The target was large ribosomal subunit protein uL14 from Methanocorpusculum labreanum.

Target sequence: MKGLTSKIPRALQTGSKMVCADNTGARVVQIVSVFGYHGVKNRQPKMGLGDLATVTVKKGTPDMKRKLVRAVVVRQKKEFRRPNGLRVSFEENAMILLNENGDPRGTDIKGPVAREVAERFPKVGSMATIII

Starting nanobody, numbered sequentially along the chain: QVQLVESGGGSAQPGGSLRLSCAVSGSTLKIYILGWFRQAPGKQRELVARIVVKNDSTNYADSVKGRFTISRDNGWNTVYLQSNSLKPEDSAVYYCNVWGREPGSLSAKDYWGQGTQVTVSS

All structures and effects on binding described here were predicted by computation, and none was measured.

## Step 1: positions 33 and 106

The binder was mutated from I to R at position 33 and from L to T at position 106. It scored far below the starting design, which remained the reference. I33, in CDR1, had rested against the target's helical residues P122, K123 and S126, while L106, in CDR3, only grazed target R105, G106 and T107. The variant could not be placed reliably on the target. A long, charged arginine plausibly fitted poorly beside target K123, although neither mutation was tested alone.

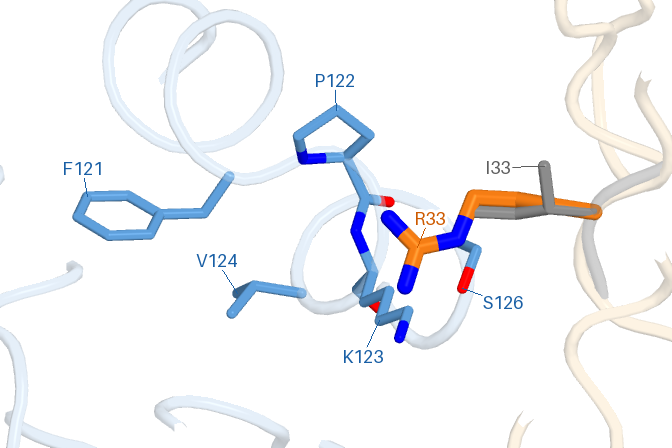
I to R at position 33, overlaid on the earlier pose near target P122, K123 and S126, with the old side chain gray, the new one orange and target residues blue. Here and below, any dashes link polar atoms that lie close in one sampled model; the discussion ignores those that don't recur across predictions.

## Step 2: position 110

Changing D to Y at position 110 lowered predicted affinity. In the reference, this CDR3 aspartate formed a salt bridge with target K123, while also lying near the like-charged target D103. Tyrosine left the binding geometry uncertain. The bridge was probably worth more than any relief from repulsion.

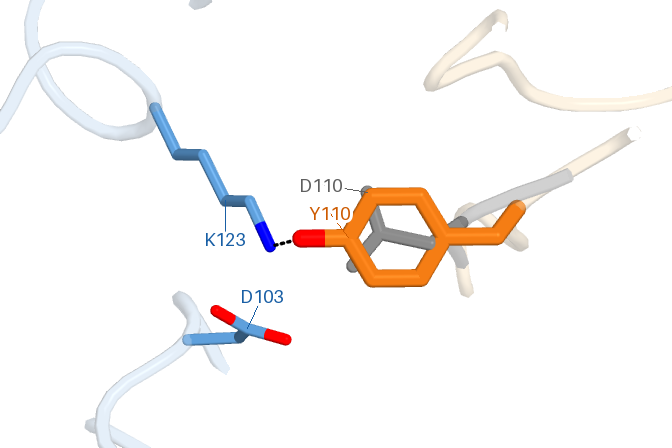
D to Y at position 110, with target D103 and K123.

## Step 3: positions 32, 106 and 110

Three mutations came together: Y to H at position 32, L to H at position 106, and D to N at position 110. Predicted affinity fell far below that of the reference, and no dependable pose emerged. Y32, in CDR1, had lain against target S126 and M127. Histidine offered a smaller ring, and asparagine lacked the charge needed to pair with target K123. Either could have mattered, as could the change at peripheral position 106.

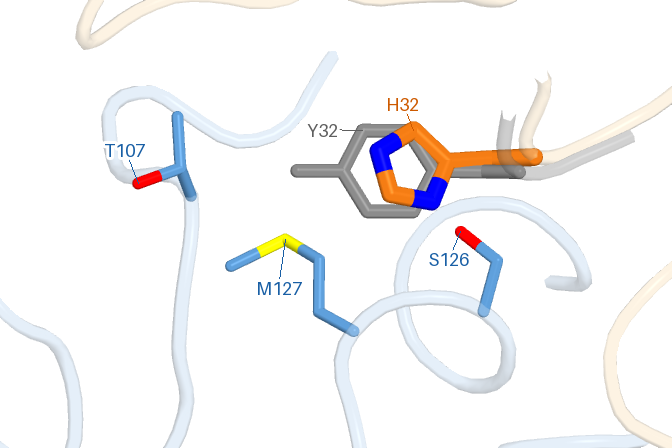
Y to H at position 32, with target T107, S126 and M127.

## Step 4: position 33

With I to N at position 33 as its only mutation, the binder scored far below the reference. Its placement also became uncertain. Isoleucine had supplied a branched hydrocarbon surface to target P122, K123 and S126. Asparagine is similar in size but polar, so this patch appeared to need nonpolar contact.

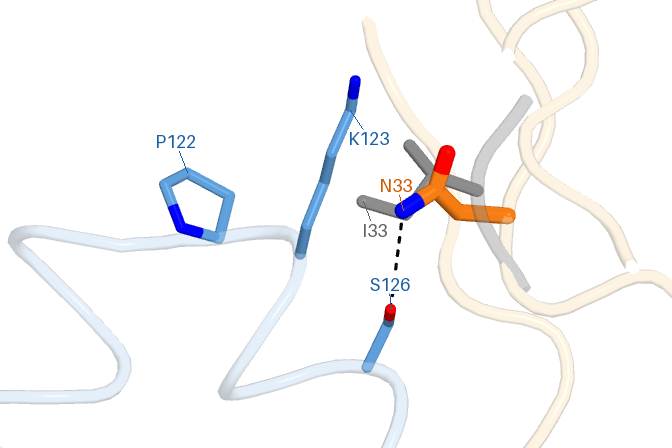
I to N at position 33, with target P122, K123 and S126.

## Step 5: positions 54, 55 and 110

This step combined K to F at position 54, N to I at position 55, and D to R at position 110. Predicted affinity was much lower, with no trustworthy pose. In CDR2, K54 had touched target A128 and hydrogen-bonded to its backbone, whereas N55 had no consistent contact. Phenylalanine's ring could not donate that bond, and arginine put a positive charge in place of target K123's acidic partner. The separate costs remained unknown.

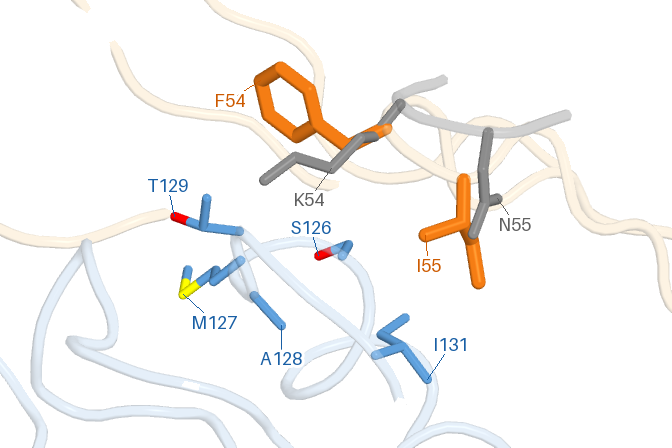
K to F at position 54 and N to I at position 55, overlaid on the earlier pose near target S126 through T129 and I131.

## Step 6: position 32

Tested alone, Y to H at position 32 scored far below the reference. The complex was no longer well defined. The smaller, more polar ring probably could not reproduce tyrosine's contact with target S126 and M127 in this arrangement. This mutation could have accounted for the loss in step 3 by itself.

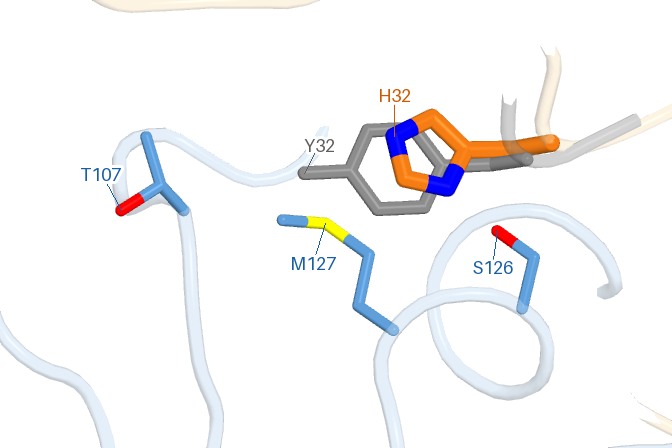
Y to H at position 32, beside target T107, S126 and M127.

## Step 7: position 106

Replacing L with N at position 106 raised predicted affinity, and the variant became the reference. Both side chains only brushed target R105, G106 and T107, so the contacts did not explain the gain. A polar amide may simply have suited the edge of the interface better.

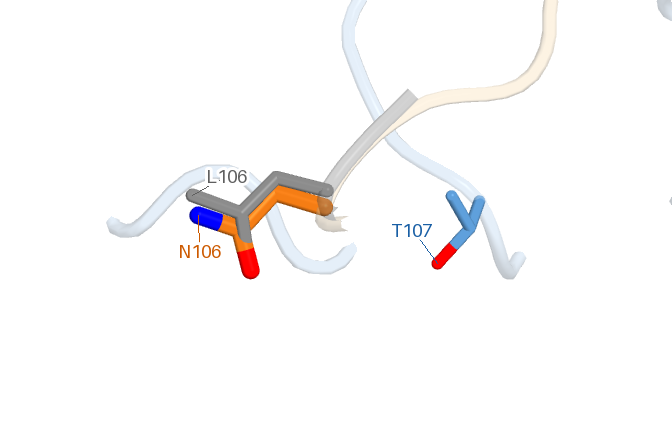
L to N at position 106, with target T107.

## Step 8: positions 32, 52 and 108

The mutations were Y to H at position 32, V to I at position 52, and A to G at position 108. The variant scored about level with the reference and was not kept.

The binder shifted on the target. H32 retained only a faint contact with target S126, while I52, in CDR2, reached target G125 in addition to the S126 that valine had touched. A108, in CDR3, had skimmed target T107 and M127; G108 instead made a backbone hydrogen bond to target D103. Binder K54 traded its bond to the target A128 backbone for one to M127, leaned on that residue, and gained a salt bridge with target D108. Binder W99 lost target P104, and binder R101 lost target T107. The new contacts may have offset the histidine that was so costly alone.

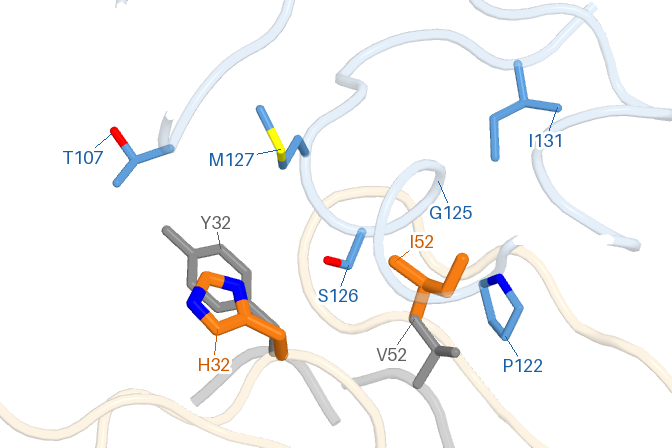
Y to H at position 32 and V to I at position 52, with target T107, G125, S126 and M127.

## Step 9: position 101

Predicted affinity dropped when R was changed to S at position 101. This CDR3 arginine had lain against target T107, and the serine variant had no reliable pose. Serine was probably too short to preserve the contact.

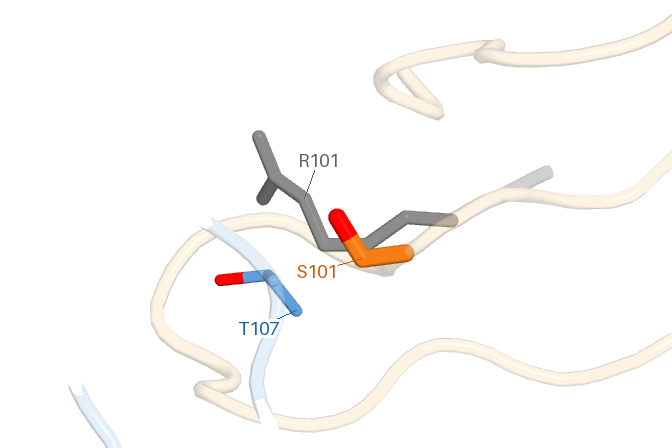
R to S at position 101, with target T107.

## Step 10: positions 32 and 107

A variant with Y to R at position 32 and S to Y at position 107 scored far below the reference. Where it sat on the target was unclear. Arginine removed the aromatic ring from target S126 and M127, while tyrosine added bulk in CDR3 where serine had lightly touched target R105 and T107. Either could have been responsible.

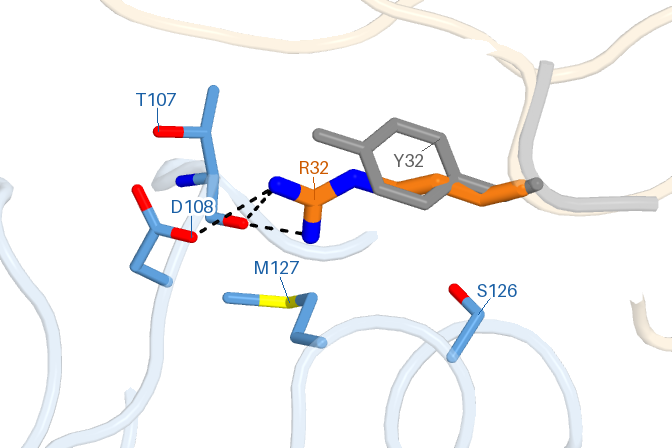
Y to R at position 32, with target T107, D108, S126 and M127.

## Step 11: positions 32, 50 and 107

Next came Y to T at position 32, R to L at position 50, and S to E at position 107. Predicted affinity was far lower, and the pose could not be trusted. The first two mutations shortened contacting side chains: Y32 had met target S126 and M127, and R50, in CDR2, had met target P122. The third added charge at the rim. Lost packing was a plausible cause, but no mutation was isolated.

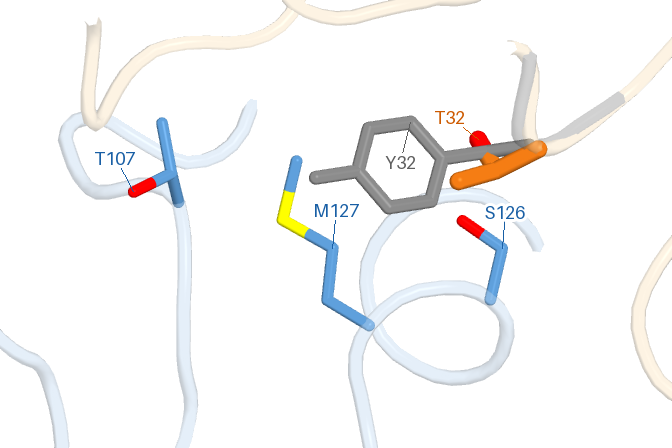
Y to T at position 32, overlaid on the earlier pose near target T107, S126 and M127.

## Step 12: positions 100 and 108

Pairing G to A at position 100 with A to G at position 108 left predicted affinity essentially unchanged, so the reference stood. Position 100, in CDR3, made no lasting contact either way. As in step 8, the binder shifted, G108 bonded through its backbone to target D103, and binder K54 exchanged its hydrogen bond to target A128 for contacts with M127 and D108. Binder Y32 lost target S126, and binder W99 lost target P104. The shared glycine probably allowed this alternative arrangement, whose gains and losses roughly cancelled.

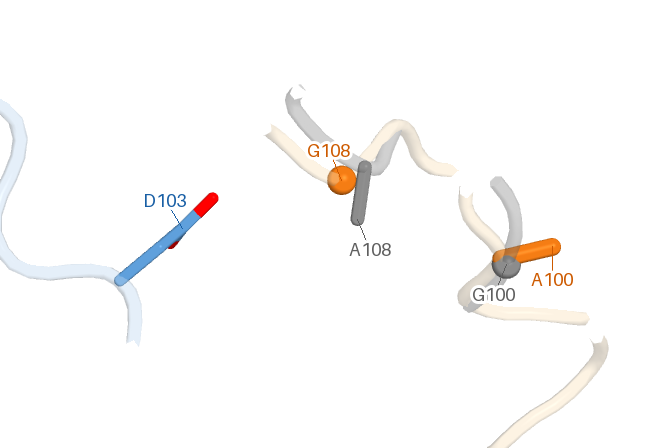
A to G at position 108 and G to A at position 100, with target D103 and the old binder overlaid on the new pose.

## Step 13: positions 54 and 100

Combining K to M at position 54 with G to A at position 100 scored above the reference, and both mutations were carried forward. Methionine gave up lysine's backbone hydrogen bond but nestled against target A128 and I131, nonpolar partners suited to its flexible, uncharged chain. A100 still had no consistent contact, though it may have stiffened CDR3. The new packing was the more visible explanation, but methionine was never tested alone.

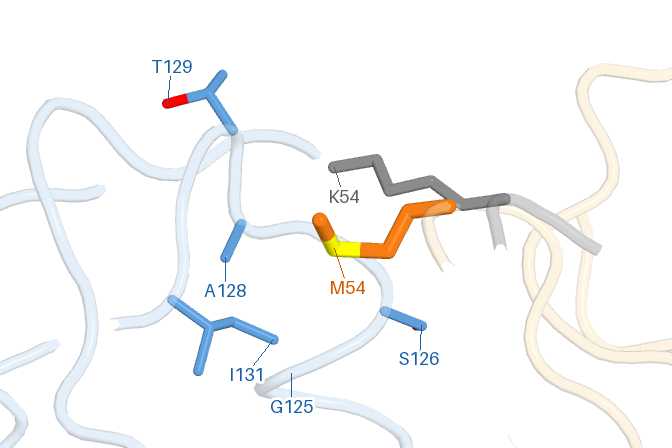
K to M at position 54, with target S126, A128, T129 and I131.

## Step 14: positions 52, 99 and 101

This step introduced V to I at position 52, W to Y at position 99, and R to K at position 101. Predicted affinity was higher, making this variant the reference. Each mutation preserved the side chain's character. I52 stayed on target S126, and K101 on target T107. In CDR3, Y99 kept tryptophan's contacts with target K123 and M127 but released D103 and P104. Meanwhile, binder M54 added target S126 and T129. The three mutations together may have let the loops settle more closely.

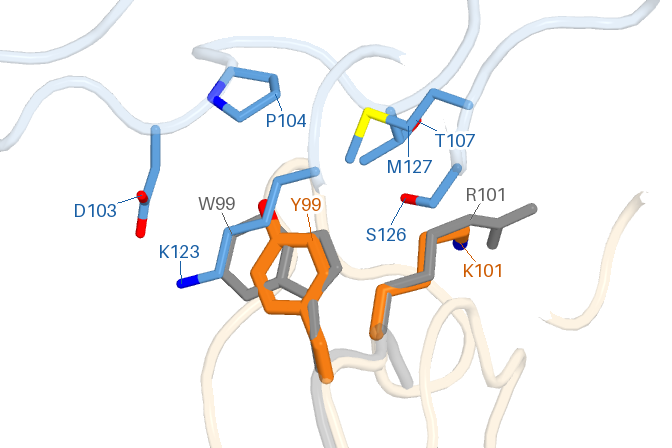
W to Y at position 99 and R to K at position 101, with target D103, P104, T107, K123 and M127.

## Step 15: positions 103, 107 and 109

CDR3 was mutated from P to E at position 103, S to E at position 107, and K to Y at position 109. The variant scored far below the reference. Binder positions 103 and 109 had no stable contacts before or after, and E107 still grazed target T107 while losing R105. These small differences did not explain the drop. Altered loop shape or a more negative charge might have contributed.

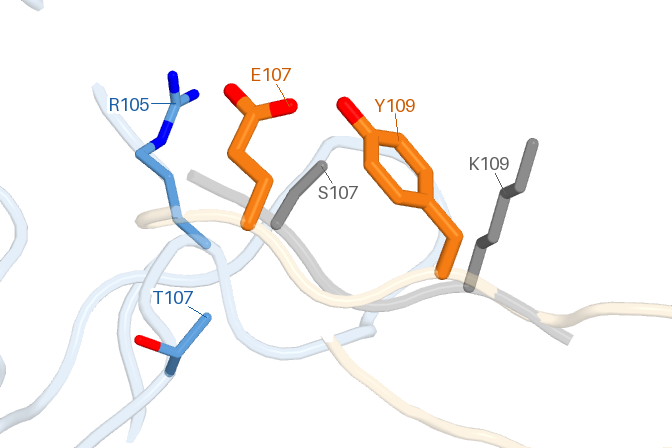
S to E at position 107 and K to Y at position 109, with target R105 and T107.

## The final design

The best design came from step 14 and scored far above the start, with a confidently predicted interface. It carried I52, M54, Y99, A100, K101 and N106.

Final sequence: QVQLVESGGGSAQPGGSLRLSCAVSGSTLKIYILGWFRQAPGKQRELVARIIVMNDSTNYADSVKGRFTISRDNGWNTVYLQSNSLKPEDSAVYYCNVYAKEPGSNSAKDYWGQGTQVTVSS

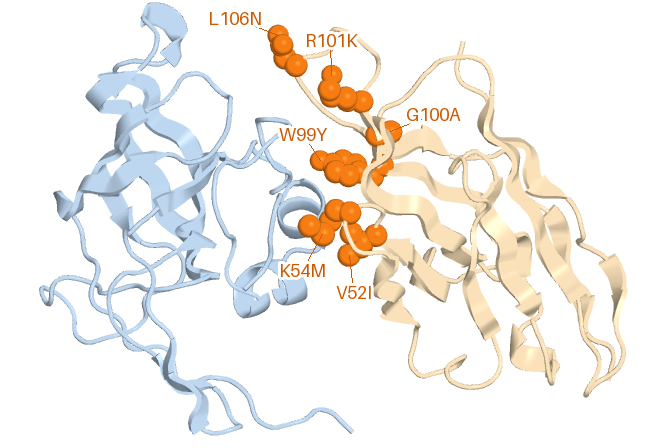
The final complex, with the target pale blue, the binder pale orange and the mutated side chains as orange spheres.

## What this target wanted

The predictions favored close packing along target P122 to I131, supported by one salt bridge. Binder position 33 needed a nonpolar side chain against target P122, K123 and S126. Position 32 did best with tyrosine, which covered target S126 and M127 and, in the final design, hydrogen-bonded to the target T107 backbone. Position 110 favored an acid facing target K123.

Around these, the best design placed binder R50 on target P122, a branched hydrophobe at position 52 on S126, methionine at 54 across S126, A128, T129 and I131, and an aromatic ring at 99 on K123 and M127. Position 101 appeared to need a long side chain to reach target T107, and peripheral position 106 preferred asparagine to leucine.

The predictions argued against polar residues at binder position 33, removing the charge at 110, and shortening 101 to serine. Replacing Y32 was tolerated only with other mutations and a shifted pose. Even CDR3 residues with little target contact proved costly to change together.